The target is a bacterial methylated-DNA--protein-cysteine methyltransferase, an enzyme that repairs alkylated guanine in DNA. The binding site centres on a helical stretch near its C-terminus, flanked by loops and the chain's tail. The binder is a nanobody, numbered sequentially rather than by an antibody scheme. All structures and binding effects here come from computation, not experiment.

Target sequence: MSLVEKKINTLIGTIYIVASETGLKSVGWEKSKNLAKHTSTLKDQPKSVQELLLETEKQLNEFFSGTRKTFDLPLDPEGTLFQKKVWKQLSRIPFGTTKSYKDIATAINNAKAYRAVGSANGKNPICIIIPCHRVIAADGSIGGYSGGLHYKKKLLKMEASK

Starting nanobody: QVQLVESGGGLVQAGGSLRLSCAASRSISSILIMGWYRQAPGKQRELVADIWNDYTIDYADSVKGRFTIARDNAKNTAYLQMNSLKPEDTAVYYCNALTTSSGLHTLWGQGTQVTVSS

Here is the predicted structure of the unmutated complex.
Amino acid sequence: MSLVEKKINTLIGTIYIVASETGLKSVGWEKSKNLAKHTSTLKDQPKSVQELLLETEKQLNEFFSGTRKTFDLPLDPEGTLFQKKVWKQLSRIPFGTTKSYKDIATAINNAKAYRAVGSANGKNPICIIIPCHRVIAADGSIGGYSGGLHYKKKLLKMEASK
Amino acid sequence: QVQLVESGGGLVQAGGSLRLSCAASRSISSILIMGWYRQAPGKQRELVADIWNDYTIDYADSVKGRFTIARDNAKNTAYLQMNSLKPEDTAVYYCNALTTSSGLHTLWGQGTQVTVSS
């Protein structure tokens, strides 16, 4: 309901994170356009949202420095049931590995749905932490990325070096 | 199993040109990135150029305008055209590839010496 946005500077670029009392809502490369108004903005209240934003920043910086490979953060993304099934499967792709859109479709027991999986992957609101960048086409081509391919390329290159 | 085979190094006068090539031994999976790193004595290995399978390219600032990378996806081969060579370009040049066959894996060639005399 109440959304708080924080801009953070990282080794690979500027990131915008959004949280509420229910958890992390988004991580992206652009400022939120339609941030909902709520009494828990950047005021002193609620401290739980401020602590979540700070912990999210900490874990993202650890990830980019190479000291963290997995995230431990409460996530609450908005989406359809189908999108959430896809994003849950994305979260299971290990650091330094990739899956195809077809692999994800099979994992949600709908092997024919790989194009819809691609659409849901592209609509991932919590980039990096839900690792949509780890999905590539079955022929090995890089595929798309909502923040721009240069970020996907940076993330893949960083994970390969570790 | 993919192996990287490099060729084209050697001795050249300052202002001259060399063309490096790097061929992958087989194409059992897509190669996301092919590229070149170099290492001069006593220095760390540094990126020279890489090219992605969508043909986007990154160059080190020190070689922009002088070096050109290209790739032939059908042959899993990359080429580095090095023009206007300077003595500071002297190094061992290593071909590099990022594959996705069983996770993200980086492969290295054995290196080829490039020596630029003044």
């Amino acid at each position: 309901m109440s959304l708080v946005e924080k801009k953070i500077n990282t080794l690979i670029g500027t990131i915008y994170i959004v949280a509420s009392e229910t958890g992390l809502k988004s991580v992206g490369w652009e400022k939120s356009k339609n941030l909902a108004k709520h009494t828990s903005t950047l005021k002193d209240q609620p401290k739980s949202v401020q602590e979540l934003l700070l912990e999210t920043e900490k874990q993202l910086n650890e990830f980019f420095s190479g000291t963290r490979k997995t995230f431990d953060l409460p996530l609450d993304p908005e989406g359809t049931l189908f999108q959430k099934k896809v994003w849950k499967q994305l979260s299971r792709i290990p650091f330094g590995t990739t899956k195809s859109y077809k692999d994800i479709a099979t994992a949600i027991n709908n092997a024919k749905a790989y194009r819809a999986v691609g659409s849901a992957n592209g609509k991932n609101p919590i980039c990096i932490i839900i690792p949509c960048h780890r999905v590539i086409a079955a022929d090995g081509s890089i595929g798309g990325y909502s923040g721009g391919l240069h970020y996907k390329k940076k993330l893949l290159k960083m994970e390969a070096s570790k | 199993q993919v192996q990287l085979v490099e060729s084209g190094g050697g001795l050249v006068q300052a202002g001259g040109s060399l063309r490096l090539s790097c061929a992958a031994s087989r194409s059992i999976s897509s190669i996301l990135i092919m590229g070149w790193y170099r290492q001069a004595p006593g220095k760390q290995r540094e990126l020279v150029a890489d090219i992605w399978n969508d043909y986007t390219i990154d160059y080190a600032d020190s070689v922009k305008g002088r070096f050109t990378i290209a790739r032939d996806n059908a042959k899993n081969t990359a080429y580095l055209q090095m023009n206007s060579l300077k003595p500071e370009d002297t190094a061992v040049y290593y071909c590099n590839a990022l594959t996705t066959s069983s996770g993200l894996h980086t492969l290295w060639g054995q290196g080829t010496q490039v020596t630029v005399s003044s």

The target's helical stretch presents L149, H150, K153, L156, K157 and E159, a mix of greasy and charged side chains. Around it lie G96 to T98, I136, G140 to I142, and the tail, A160 to K162. Replacements are always in the nanobody, and the partners they touch are the target's. Each mutant is made from the running best, initially the starting design, and compared with it.

The first mutant combines D54→W, L104→S and T106→Q. In CDR2, D54 forms a salt bridge with K153. In CDR3, L104 lies against G96, T98, L156 and A160 and shares a backbone hydrogen bond with G96, while T106 grazes A160. The mutant ranks worse. The model cannot place it reliably, so its contacts are unknown, but a small polar serine probably fills leucine's niche poorly.

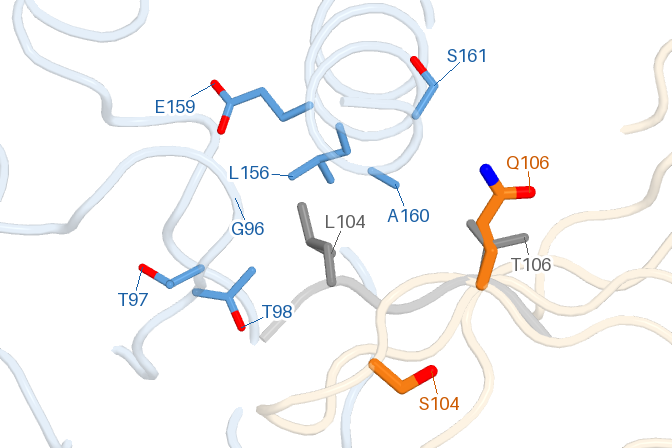
L104→S and T106→Q laid onto the earlier pose near target G96, T98, L156 and A160, with old side chains gray, new ones orange and target residues blue. In every panel, a dashed line is a polar contact in that particular model; the text goes by what most predictions agree on, which may be fewer bonds.

D54→Q, L104→Y and T106→Y alter the same salt bridge, niche and light tail contact. This mutant comes out behind in the prediction, with no dependable binding geometry. Glutamine gives up the charge that pairs with K153, and the tyrosines add bulk; either could be responsible.

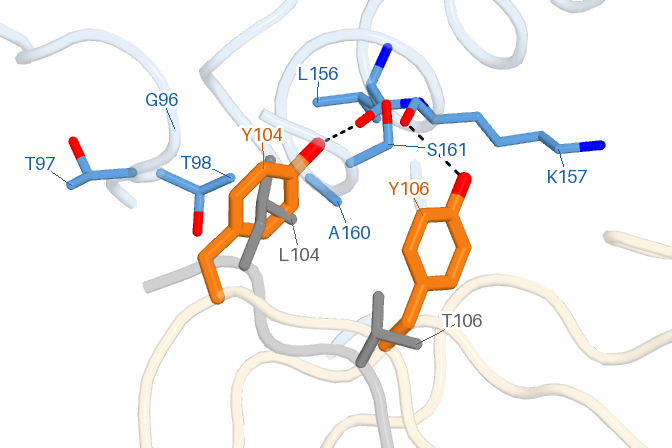
L104→Y and T106→Y near target G96, T98, L156 and A160.

Next come L32→F, T100→R and L104→E. L32, in CDR1, brushes G140 and L156, T100 rests on I136, and L104 occupies its niche. The combination is predicted to be harmful, and its placement is uncertain. Charged side chains plausibly suit the nonpolar surfaces of I136 and L156 badly.

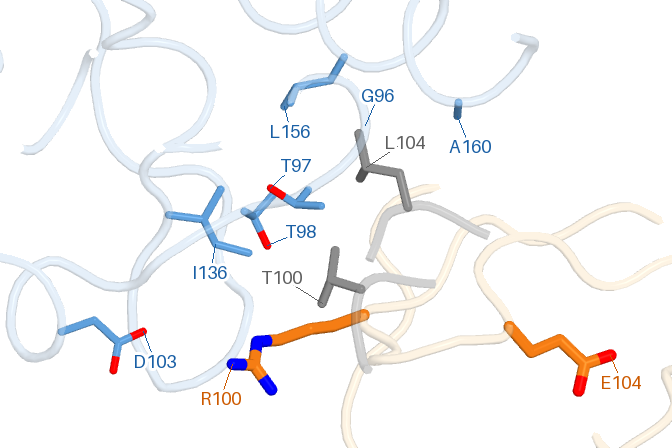
L104→E and T100→R laid onto the earlier pose near target T98, I136, L156 and A160.

Another mutant pairs L104→E, in the niche, with D54→L, at the K153 salt bridge, and D58→E, at a residue just reaching K157. It ranks lower and again has no trustworthy pose. Losing a charge pair while putting an acid against L156 could explain this.

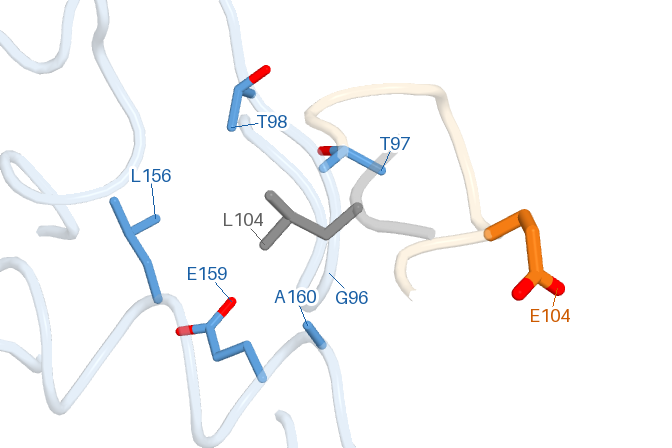
L104→E laid onto the earlier pose near target G96, T98, L156 and A160.

L32→R, T56→I and L104→F change the light contact with G140 and L156, a hydrogen bond from T56 to K153, and the niche residue. The mutant is less likely to bind, by the model, which finds no convincing arrangement. Phenylalanine is hydrophobic, so shape may matter too. Every mutant so far replaces L104, making it a suspect, though never a suspect tested alone.

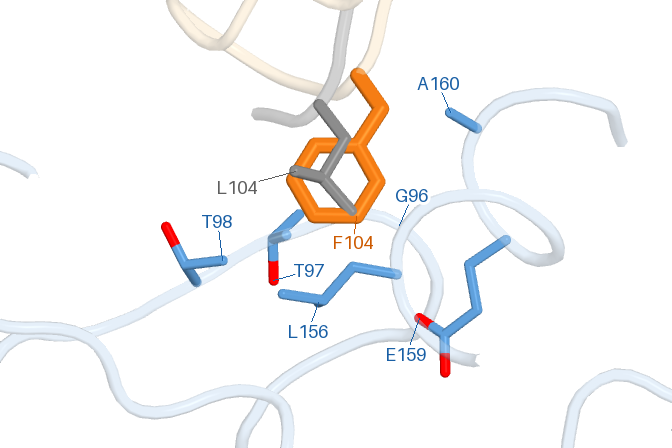
L104→F near target G96, T98, L156 and A160.

W52→T and T56→W move a tryptophan along CDR2. W52 leans on I142 and K153, and T56 hydrogen-bonds to K153. This mutant ranks far better and becomes the running best. T52 still touches I142 and K153, while W56 covers L149, H150 and K153. Elsewhere L32 gains I142, I33 gains K153, and framework Y37 hydrogen-bonds to K157. The D54 salt bridge goes, as do the contacts of the nanobody's L98 with A160 and T100 with I136. Such widespread change suggests that the nanobody reseats, perhaps because position 52 is less bulky.

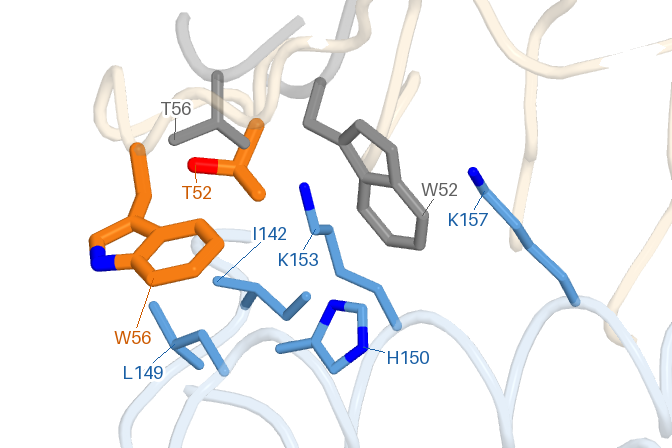
W52→T and T56→W near target I142, L149, H150 and K153.

On that new base come S30→Q, D50→N and D54→Y. S30 has no consistent partner, D50 forms salt bridges with K153 and K157, and D54 skims S141 to G143. The mutant ranks far lower. Q30 grazes I136 and G140, and Y54 touches S141 and hydrogen-bonds to D139. N50 hydrogen-bonds to K153, but its neutral amide cannot form salt bridges. I33 loses K157, and W56 trades its packing against H150 and K153 for a backbone hydrogen bond to K153. The missing charge beside the lysines is the likeliest cause.

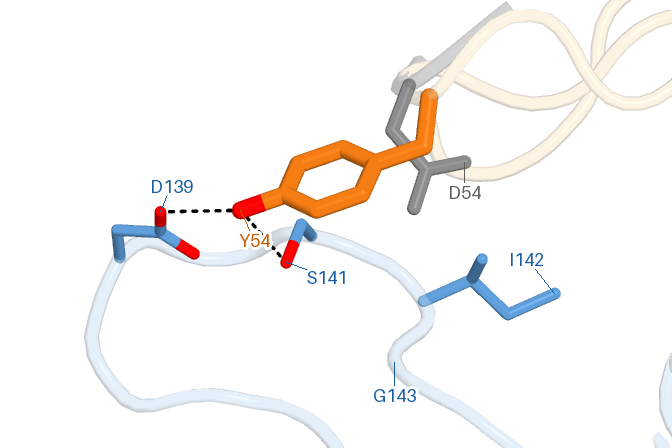
D54→Y near target D139, S141, I142 and G143.

The next replacements are N53→K, W56→T and S101→T. N53 hydrogen-bonds to the backbone of G140 and I142 and touches S141, W56 covers L149, H150 and K153, and S101 has no lasting contact. Together they are predicted to be harmless, ranking about the same, and the running best stays. K53 bonds to the D139 backbone and touches G140, T56 keeps only L149, and T101 stays free. Hydrogen bonds from D58 to H150 and from L104 to S161 disappear. Since W56 can go at no net cost, the earlier gain probably owes more to T52, although K53 could be compensating.

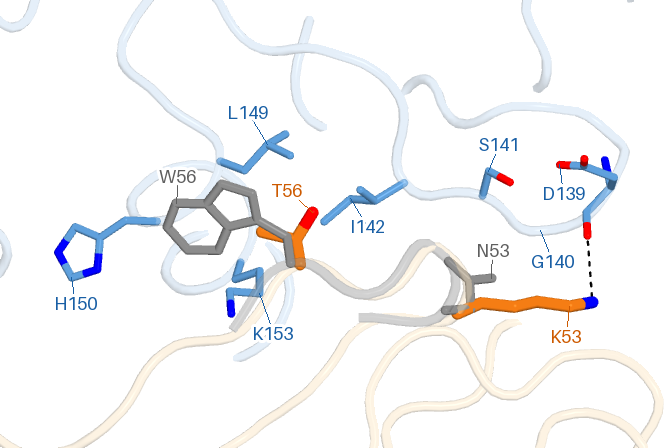
W56→T and N53→K near target D139, G140, L149 and K153.

D54→G, S102→G and G103→I act on loosely engaged positions: D54 skims S141 to G143, S102 has no regular partner, and G103 grazes G96. The mutant comes out ahead in the prediction and is carried forward. G54 only brushes I142, and I103 lightly meets G96, T97 and S161. G102 now makes a backbone-to-backbone hydrogen bond with the target's T98, T100 also bonds to that residue, and S30 settles against G140. Glycine's flexibility may let the loops fit more closely, though the replacements' shares cannot be separated.

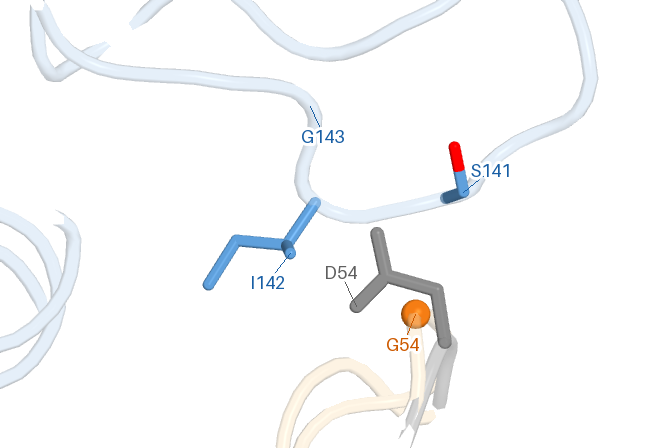
D54→G near target S141, I142 and G143.

Then come W56→R, D58→E and H105→T. W56 lies across L149, H150 and K153, D58 now forms a salt bridge with K153, and H105 brushes A160 and S161. This mutant ranks higher and takes over as the running best. R56 touches only L149, E58 keeps the salt bridge, T105 keeps the light tail contacts, and T52 loses K153. Glutamate's longer reach might suit the lysine, but the contacts do not really explain the gain.

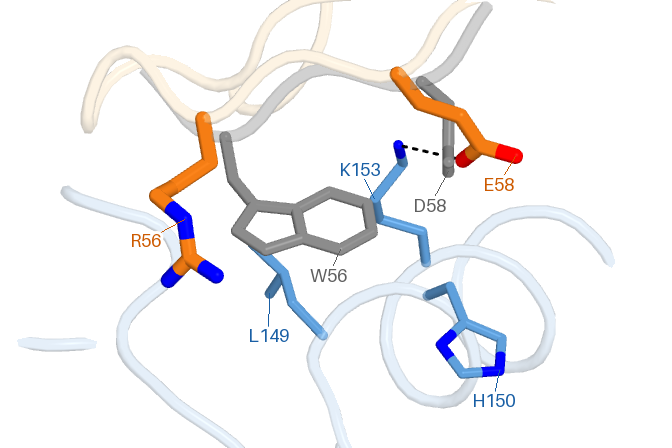
W56→R and D58→E near target L149, H150 and K153.

L32→F, L98→W and L104→M each replace a leucine. L32 sits against I136 and I142, the nanobody's L98 against L156 and K157, and L104 in its niche, with backbone bonds to G96 and S161. The mutant is far less likely to bind, by the model, and cannot be positioned with confidence. All the new residues are hydrophobic, so the trouble is presumably size or shape.

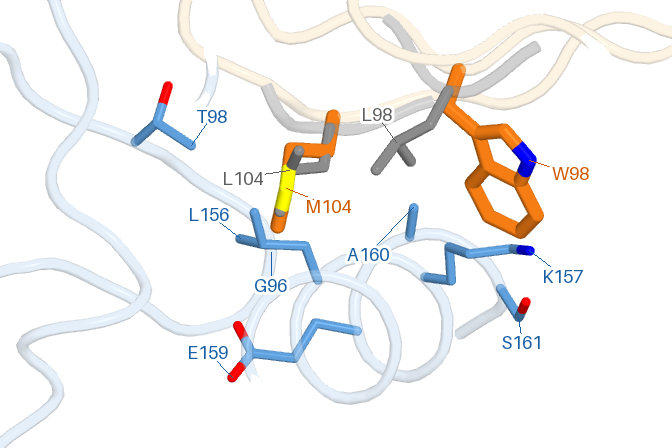
L104→M and L98→W near target G96, L156, K157 and A160.

With I33→V, T52→M and I103→V, the affected residues are I33, against I142, K153 and K157; T52, against I142; and I103, just touching G96 and T97. The mutant ranks worse. V33 no longer reaches I142, M52 extends to L149 and K153, and V103 keeps the same faint contacts. N53 loses its bond to G140. A longer side chain at 52 may displace CDR2, and the shorter valine at 33 may add to the cost.

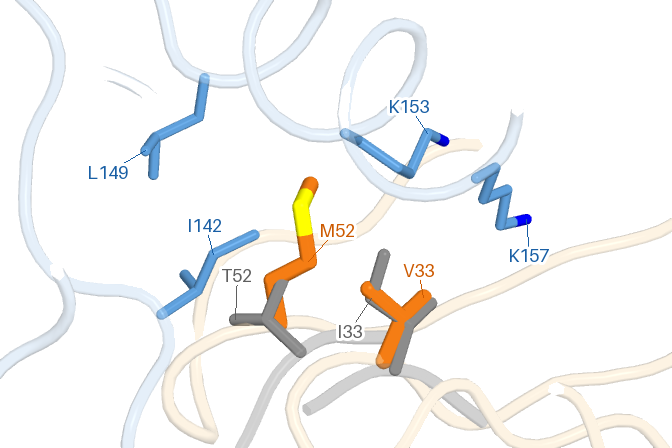
I33→V and T52→M near target I142, L149, K153 and K157.

L32→M, I33→W and L98→W change the nanobody's contacts with I136 and I142, with I142 and the lysines, and with L156 and K157, respectively. They are predicted to be very harmful. M32 loses I136, W33 adds L156, and W98 exchanges L156 for A160. N53 loses its backbone partners, G140 and I142. The large rings probably prop the surfaces apart, so extra touching comes at the expense of hydrogen bonds.

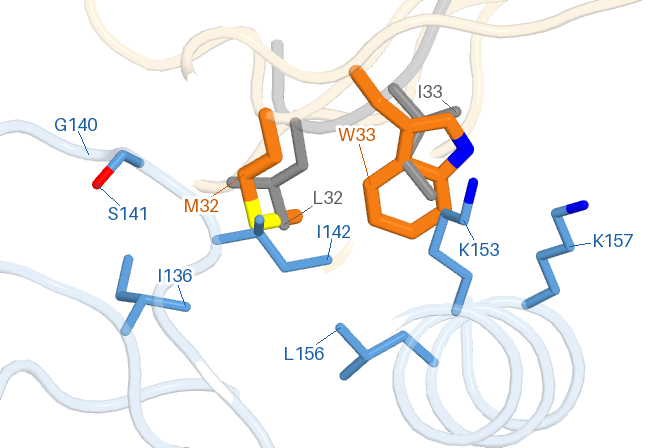
I33→W and L32→M near target I136, I142, K153, L156 and K157.

T52→W restores the original tryptophan where threonine meets I142. It comes with I103→R and T105→N, at residues that skim G96 and T97, and A160 and S161. The mutant falls far behind in the prediction. W52 spans I142, L149 and K153, while R103 and N105 remain peripheral. L32 shifts to G140, both it and I33 lose I142, and N53 loses S141. This supports the inference that bulk at 52 keeps CDR1 off I142.

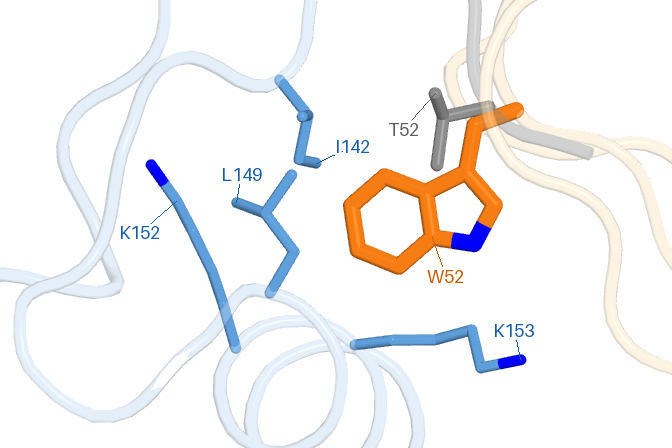
T52→W near target I142, L149, K152 and K153.

R56→Y, T100→N and L104→H alter a contact with L149, a hydrogen bond to the target's T98, and the niche residue. The mutant ranks far worse. Y56 covers L149, H150 and K153, N100 keeps the hydrogen bond, and E58 gains H150. H104 retains leucine's contacts and adds T97, but L32 loses I136 and I142. That loss, or a polar ring in leucine's niche, may be to blame; a ring at 56 was tolerated earlier.

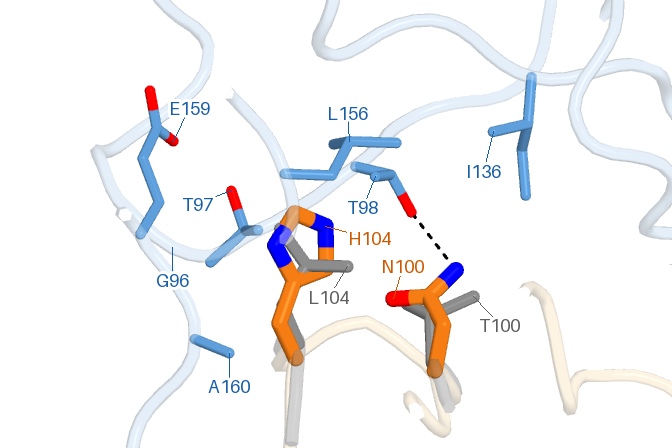
L104→H and T100→N near target G96, T98, I136, L156 and A160.

The best design overall carries W52→T, D54→G, T56→R, D58→E, S102→G, G103→I and H105→T. It ranks far better than the start, and its predicted interface is confident.

Final nanobody: QVQLVESGGGLVQAGGSLRLSCAASRSISSILIMGWYRQAPGKQRELVADITNGYRIEYADSVKGRFTIARDNAKNTAYLQMNSLKPEDTAVYYCNALTTSGILTTLWGQGTQVTVSS

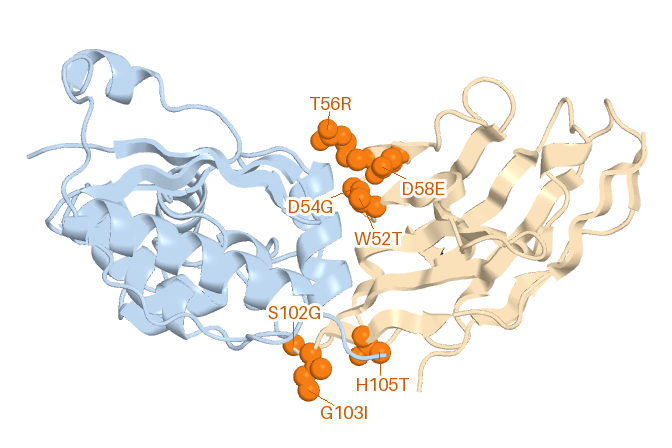
The final complex, with the target pale blue, the nanobody pale orange and side chains that differ from the start as orange spheres.

For this target, the predictions favor acids at nanobody positions 50 and 58 facing the helix lysines, with Y37 bonding to K157. They favor medium-sized aliphatic residues at 32, 33 and 98, against the target's I136, I142, L156 and lysine stems, and leucine at 104 between G96, T98, L156 and A160. A small residue at 52 appears to let CDR1 reach I142, while N53 holds the backbone of that loop. CDR3 adds hydrogen bonds to the target's G96, T98 and S161, and glycines at 54 and 102 may help the fit. Position 56 seems permissive. Although no replacement was tested alone, the predictions argue against neutralizing D50, adding bulk at 32, 33, 52 or 98, and replacing L104.